# Minibinder variants against a Stenotrophomonas gp18 domain protein

The target is the cyanophage baseplate Pam3 plug gp18 domain-containing protein from Stenotrophomonas.

Target sequence: MFSIPTIDANDQLLEVELDGETFFVRLSWNSEAAFWVMEIQNYNQETLVAGVIVVPNVPLLARFHYLDVPPGELMALLPGDDSTIPRDGFLTGKASLIYMTEAEVSAIKGGPR

Starting binder: SVEEDAEAVMRVAEEGFDPEEIRRLTRRARDRRALLRRLKRLRAAEEPGSPLFELLIDILAVVTLTIAFAEEEERRRRQ

The two are predicted to dock like this:
Amino acid sequence: MFSIPTIDANDQLLEVELDGETFFVRLSWNSEAAFWVMEIQNYNQETLVAGVIVVPNVPLLARFHYLDVPPGELMALLPGDDSTIPRDGFLTGKASLIYMTEAEVSAIKGGPR
Amino acid sequence: SVEEDAEAVMRVAEEGFDPEEIRRLTRRARDRRALLRRLKRLRAAEEPGSPLFELLIDILAVVTLTIAFAEEEERRRRQ
């Protein structure tokens, strides 16, 4: 698994290789609602899914696997009980955008009960 | 206890970070949500960028996803 680096911008498009394929992750700060919104694009910058509210500490891609989204999992990890990632959360390192590979997710899902 | 579960997860992660073992410890925990809250507090107490802070990121990714899968399994059984 690895952290996806972010930049200090209200709207950013992050080119990243996820499970051997190039994707673009768009993060947009919604200043009215005070949360981040995520969009995933394929290598041609065609939108696969948009309008995903970045809720901390939950799987962000799990419900979209019927689409051609990355086969692993994205999570925004934040300490505490906040329901949103603050504007400076990624900048300060308080929040981390993490990708877990398909193999890592499968190992966690299929392990013994 | 929650403290014992958190110590066990931390020990496994420090000794060579085995996601499968962390998964097993998490699923066997008496109170998975309390375990998650404890690990979040341990990360919050660490200096961002420190080695332990970075290790706790990886731990929390595995624990968070494990709990999500376990809760989905429980929801499906109730239906």

All structures and outcomes here are computed predictions, not measurements, and real binding may differ.

## Lys40Thr

Weaker or stronger: the starting binder with Lys40Thr?

Result: Neither, by prediction. In the binder's third helix, Lys40 hydrogen-bonds to the backbone of target Gly80. Threonine instead rests against target Pro79, apparently an even trade. The starting design remains the reference, the best so far.

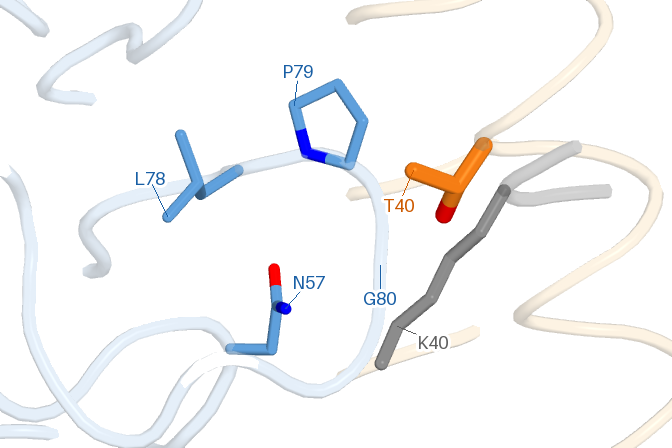
Lys40Thr, with the old side chain gray, the new one orange, and target Pro79, Gly80 and their neighbors blue. These views use one predicted model apiece and draw its polar contacts as dashes; the description keeps to bonds found in a majority of the models.

## Arg24Lys

In which direction does Arg24Lys push predicted binding?

Result: Nowhere; it stays about level. Arg24, in the binder's second helix, has no lasting contact with the target. Lysine keeps the charge and reaches target Pro112, which seems to add little.

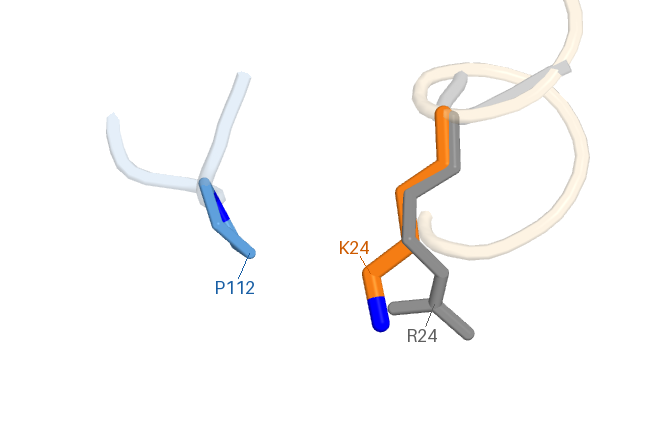
Arg24Lys beside target Pro112.

## Pro19Ile

How does Pro19Ile change affinity for the target?

Result: It is predicted to raise it greatly. Pro19, in the binder's second helix, makes no steady contact, whereas isoleucine packs against Glu104 and Ile108 on a target helix. Binder Arg23 also gains a hydrogen bond to the backbone of target Lys109. The branched hydrocarbon probably covers exposed nonpolar surface, and replacing proline may also help the binder's helix. This variant becomes the reference.

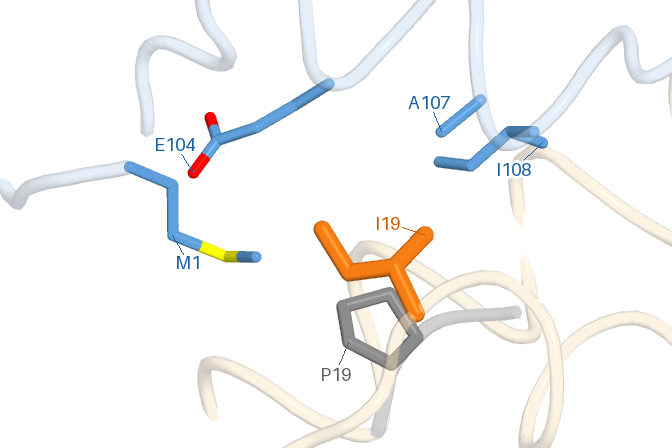
Pro19Ile with target Met1, Glu104, Ala107 and Ile108.

## Leu60Lys

Does Leu60Lys do anything to binding at all?

Result: Yes, it sharply weakens predicted binding. Leu60, in the binder's fourth helix, only grazes target Leu77. Lysine hydrogen-bonds to target Asn57 and the Leu78 backbone, but binder Lys40 loses its hold on target Pro79 and Gly80. The new bonds may not repay the cost of drawing a charge out of water.

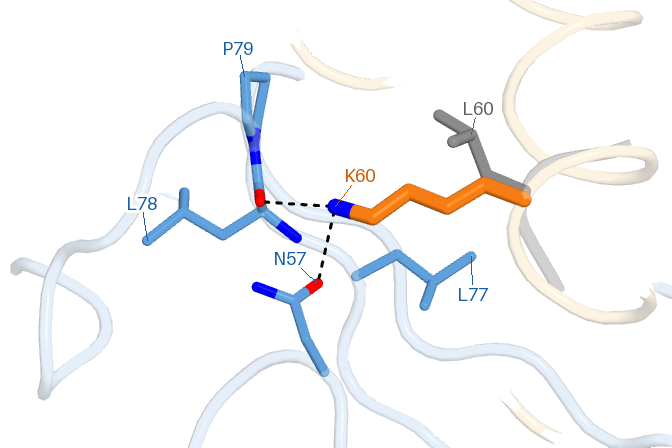
Leu60Lys among target Asn57, Leu77, Leu78 and Pro79.

## Ile57Tyr

Is the Ile57Tyr variant expected to bind less or more tightly than the reference?

Result: Less tightly. From the binder's fourth helix, Ile57 lies against Ser96 and Ile98 on a target strand. Tyrosine keeps both, reaches target Leu77 and hydrogen-bonds to target Ser3. However, binder Lys40 and Arg43 lose hydrogen bonds to the target, suggesting that the ring unsettles the neighboring helix.

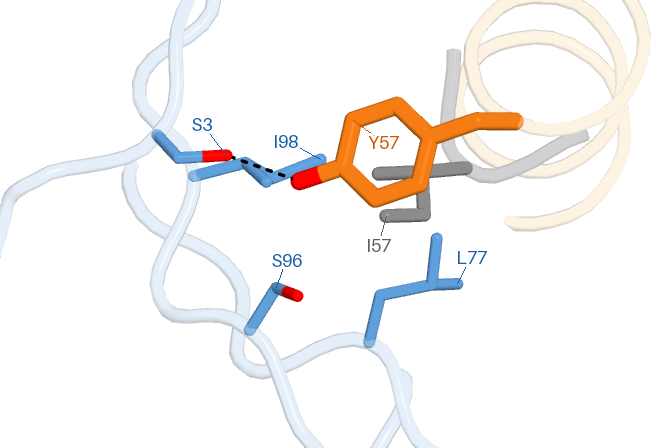
Ile57Tyr with target Ser3, Leu77, Ser96 and Ile98.

## Glu20Arg

Weaker or stronger: the binder with Glu20Arg?

Result: Neither, as modelled. Glu20, in the binder's second helix, brushes target Ala107, and arginine settles more fully against it. Since reversing the charge matters so little, this position probably has no important electrostatic role.

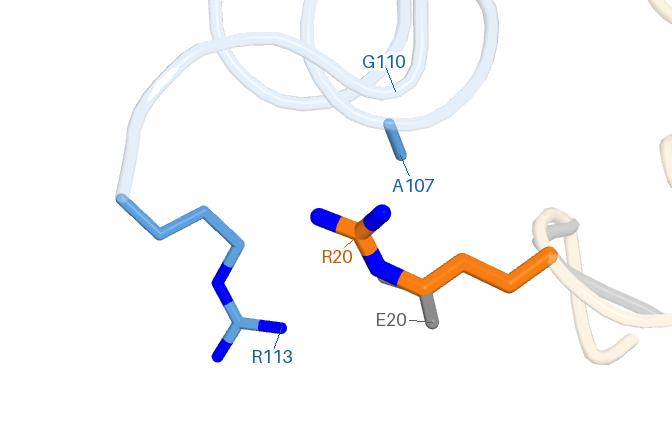
Glu20Arg near target Ala107, Gly110 and Arg113.

## Ala61Asp

In which direction does Ala61Asp push predicted binding?

Result: Steeply downward. Ala61, in the binder's fourth helix, sits against target Met100. The aspartate variant cannot be placed reliably on the target, so its contacts are unknown. A likely problem is burying a negative charge in a tight, oily site.

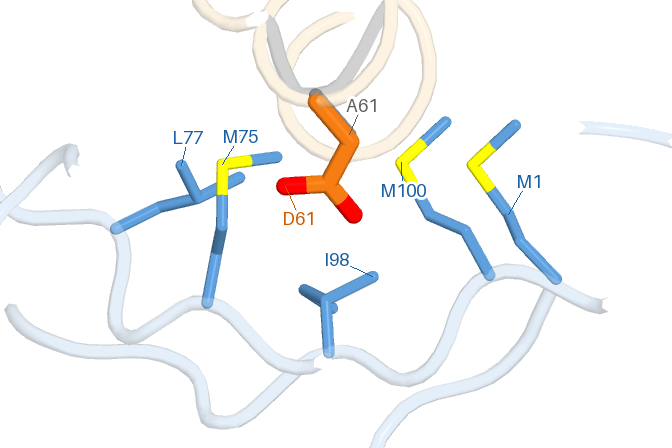
Ala61Asp overlaid on the reference's pose, with target Met1, Met75, Leu77, Ile98 and Met100.

## Leu65Phe

How does Leu65Phe change affinity for the target?

Result: It is expected to lower it greatly. Leu65, in the binder's fourth helix, nestles among target Pro59, Met100, Val105 and Ile108. Phenylalanine picks up target Glu73 and Met75 but gives up Val105, while binder Ala61 parts from target Met100. Both side chains are hydrophobic, so the ring's size and shape are the likely trouble.

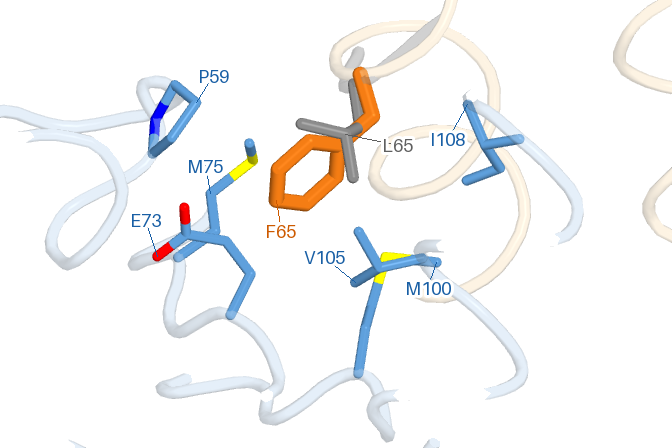
Leu65Phe among target Pro59, Glu73, Met75, Met100, Val105 and Ile108.

## Ala61Tyr

Does Ala61Tyr do anything to binding at all?

Result: Yes, computed binding is far weaker. Where alanine meets target Met100, tyrosine also reaches Met1, Met75, Leu77 and Ile98 and hydrogen-bonds to the Glu73 backbone. Yet binder Leu65 loses target Met100 and Val105. The ring seems to act as a wedge, making contacts at its neighbor's expense.

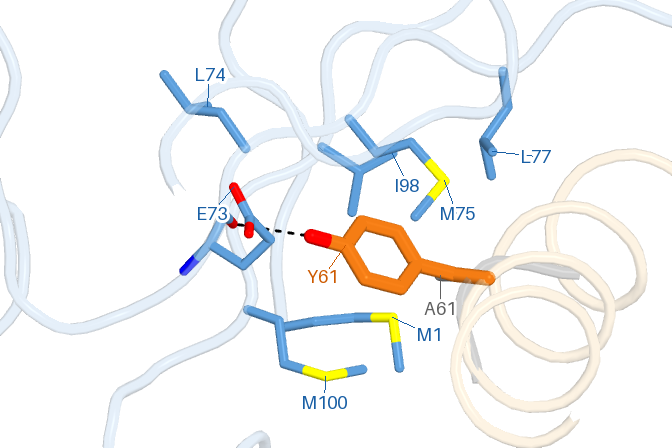
Ala61Tyr with target Met1, Glu73, Met75, Leu77, Ile98 and Met100.

## Ala44Met

Is the Ala44Met variant predicted to bind less or more tightly than the reference?

Result: About equally tightly. In the binder's third helix, alanine and methionine both lean on target Pro79. Binder Arg43 now touches that proline too, but the longer methionine finds no new partner.

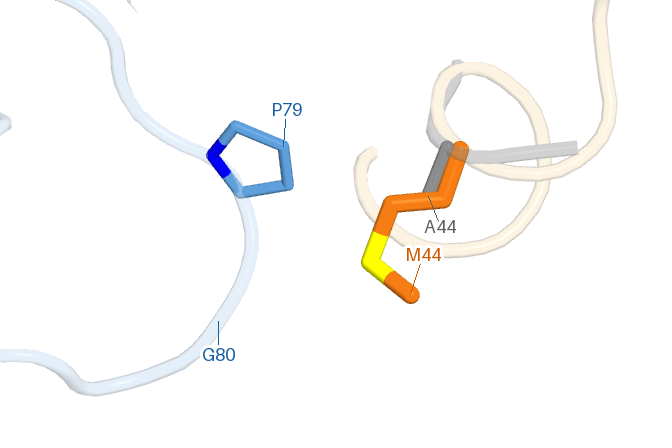
Ala44Met beside target Pro79 and Gly80.

## Lys40Leu

Weaker or stronger: the binder with Lys40Leu?

Result: Weaker, by prediction. In the current reference, binder Lys40 both touches target Pro79 and hydrogen-bonds to the Gly80 backbone. Leucine keeps only the proline contact. Threonine lost the same bond harmlessly in the starting design, so the penalty may come from setting a wholly nonpolar side chain beside this loop.

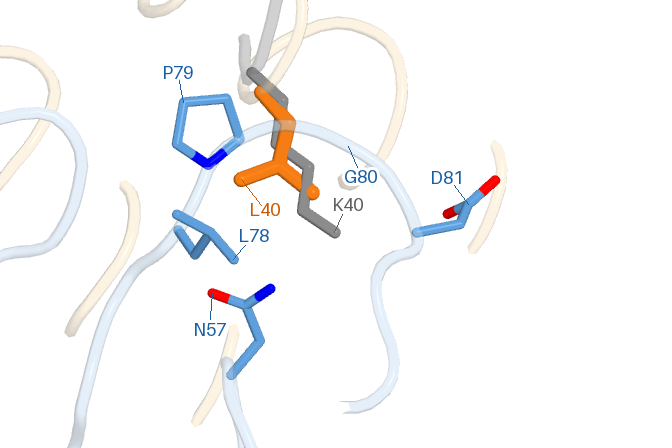
Lys40Leu near target Pro79, Gly80 and Asp81.

## Ala68Lys

In which direction does Ala68Lys push modelled binding?

Result: Nowhere to speak of. Ala68, in the binder's fourth helix, makes glancing contact with target Pro59, and lysine merely skims target Asn57, Val58 and Pro59. Its charge can probably stay in water at the rim of the interface.

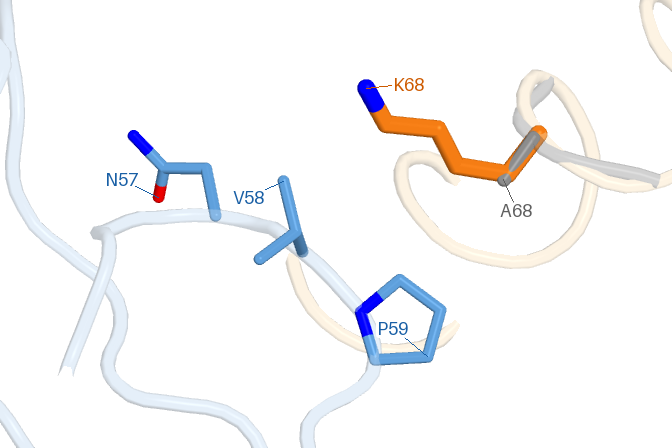
Ala68Lys beside target Asn57, Val58 and Pro59.

## Ile19Phe

How does Ile19Phe change affinity for the target?

Result: It is predicted to lower it. Phenylalanine retains isoleucine's contacts with target Glu104 and Ile108 and adds Met1. Elsewhere, binder Ala61 loses target Met100, and binder Lys40 loses target Pro79. The larger ring may shift how the whole binder sits.

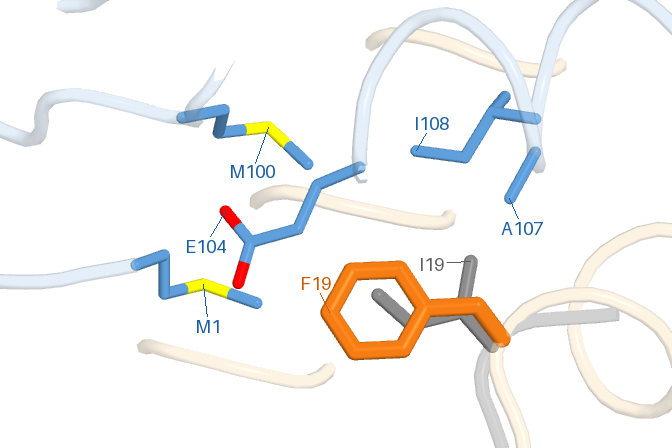
Ile19Phe with target Met1, Met100, Glu104 and Ile108.

## Lys40Gln

Does Lys40Gln do anything to binding at all?

Result: Yes, it strengthens predicted binding. Glutamine stays against target Pro79 without lysine's bond to Gly80. Binder Arg43 trades its hydrogen bond to target Ser96 for packing against Pro79 and Lys94, and binder Thr64 gains target Leu77.

Threonine and leucine also touch Pro79, so that contact cannot explain the gain. A long, polar, uncharged side chain may suit the loop while letting its neighbors settle. This variant, carrying Pro19Ile+Lys40Gln, becomes the reference.

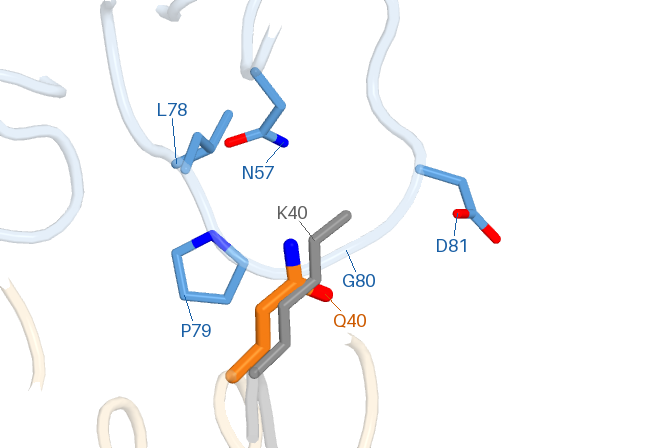
Lys40Gln near target Pro79, Gly80 and Asp81.

## Glu20Met

Is the Glu20Met variant expected to bind less or more tightly than the reference?

Result: About equally tightly. Glutamate hardly reaches target Ala107, while methionine lies against both Ala107 and Gly111. As with arginine, extra contact here seems too peripheral to matter.

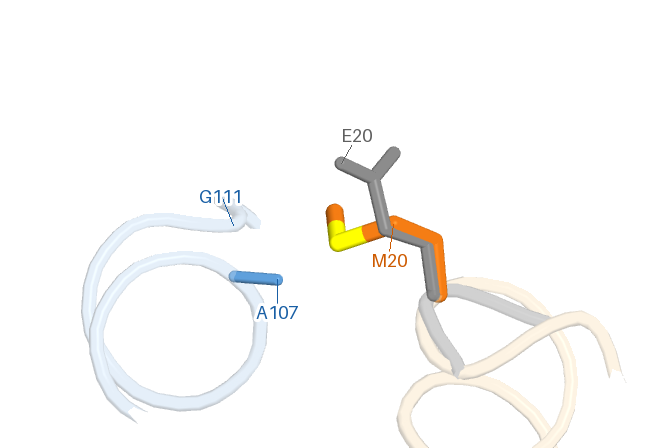
Glu20Met beside target Ala107 and Gly111.

## Ala61Gln

Weaker or stronger: the binder with Ala61Gln?

Result: Far weaker, as computed. Glutamine keeps alanine's contact with target Met100 and adds Met1, Met75 and Ile98, but binder Arg43 and Ile57 lose packing contacts. Charged, aromatic and neutral polar replacements all fare badly here, which points to a lack of room, perhaps compounded by burying polar atoms.

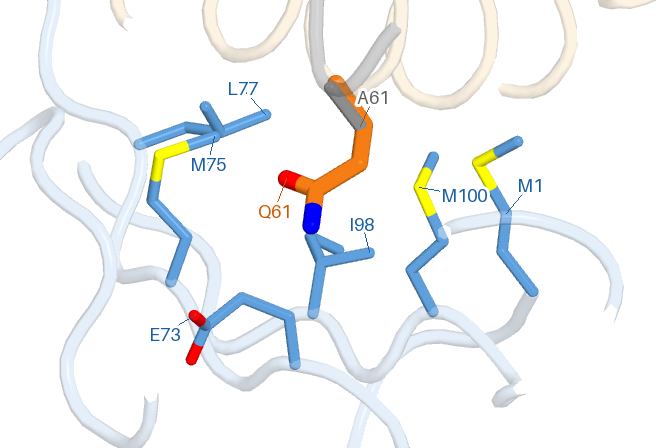
Ala61Gln among target Met1, Met75, Ile98 and Met100.

## Arg43His

In which direction does Arg43His push predicted binding?

Result: Nowhere; it roughly holds. Arg43, in the binder's third helix, rests on target Pro79 and Lys94 and hydrogen-bonds to the Lys94 backbone. Histidine keeps only a faint touch on Pro79. The contacts do not explain why this costs so little. The reference is unchanged.

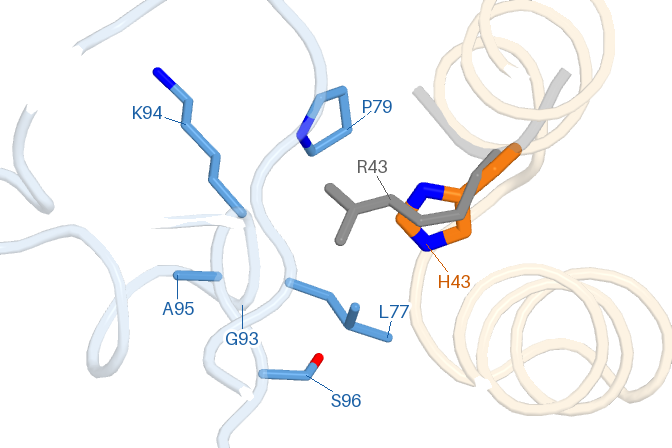
Arg43His with target Leu77, Pro79, Lys94 and Ser96.

## What this target wants from a binder

The best design is Pro19Ile+Lys40Gln, with a confidently modelled interface and far better predicted binding than the start.

Final binder: SVEEDAEAVMRVAEEGFDIEEIRRLTRRARDRRALLRRLQRLRAAEEPGSPLFELLIDILAVVTLTIAFAEEEERRRRQ

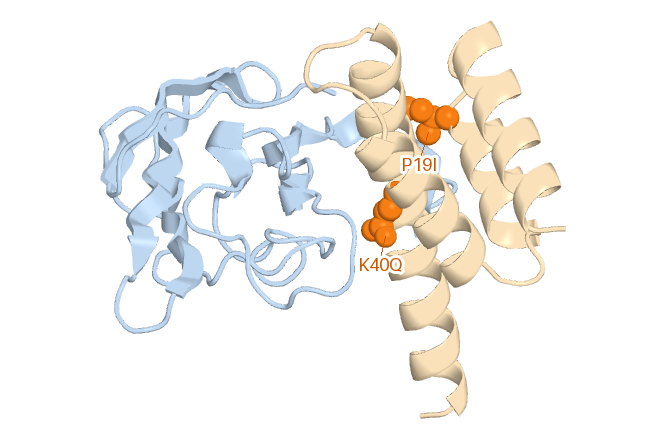
The final complex, with the target pale blue, the binder pale orange, and binder Ile19 and Gln40 as orange spheres.

The predictions favor a closely fitted, largely hydrophobic face on the binder's fourth helix. They prefer isoleucine at 57 against target Ser96 and Ile98, a small alanine at 61 against target Met100, and leucine at 65 among target Pro59, Met75, Met100, Val105 and Ile108. Binder Phe17, Arg23, Asp58, Val62, Thr64 and Phe69 also make contact, though no variant tests them.

Flanking this core, the predictions favor a branched hydrophobic isoleucine at binder position 19, against target Glu104 and Ile108, and a neutral, polar glutamine at 40, beside target Pro79. Binder positions 20, 24, 43, 44 and 68 tolerate the mutations tried, without clear gain.

They disfavor aromatic rings at binder positions 19, 57 and 65, leucine at 40, lysine at 60, and every larger residue tried at 61. Several of these add contacts of their own while disturbing others, so a mutation is best judged by its effect across the whole interface.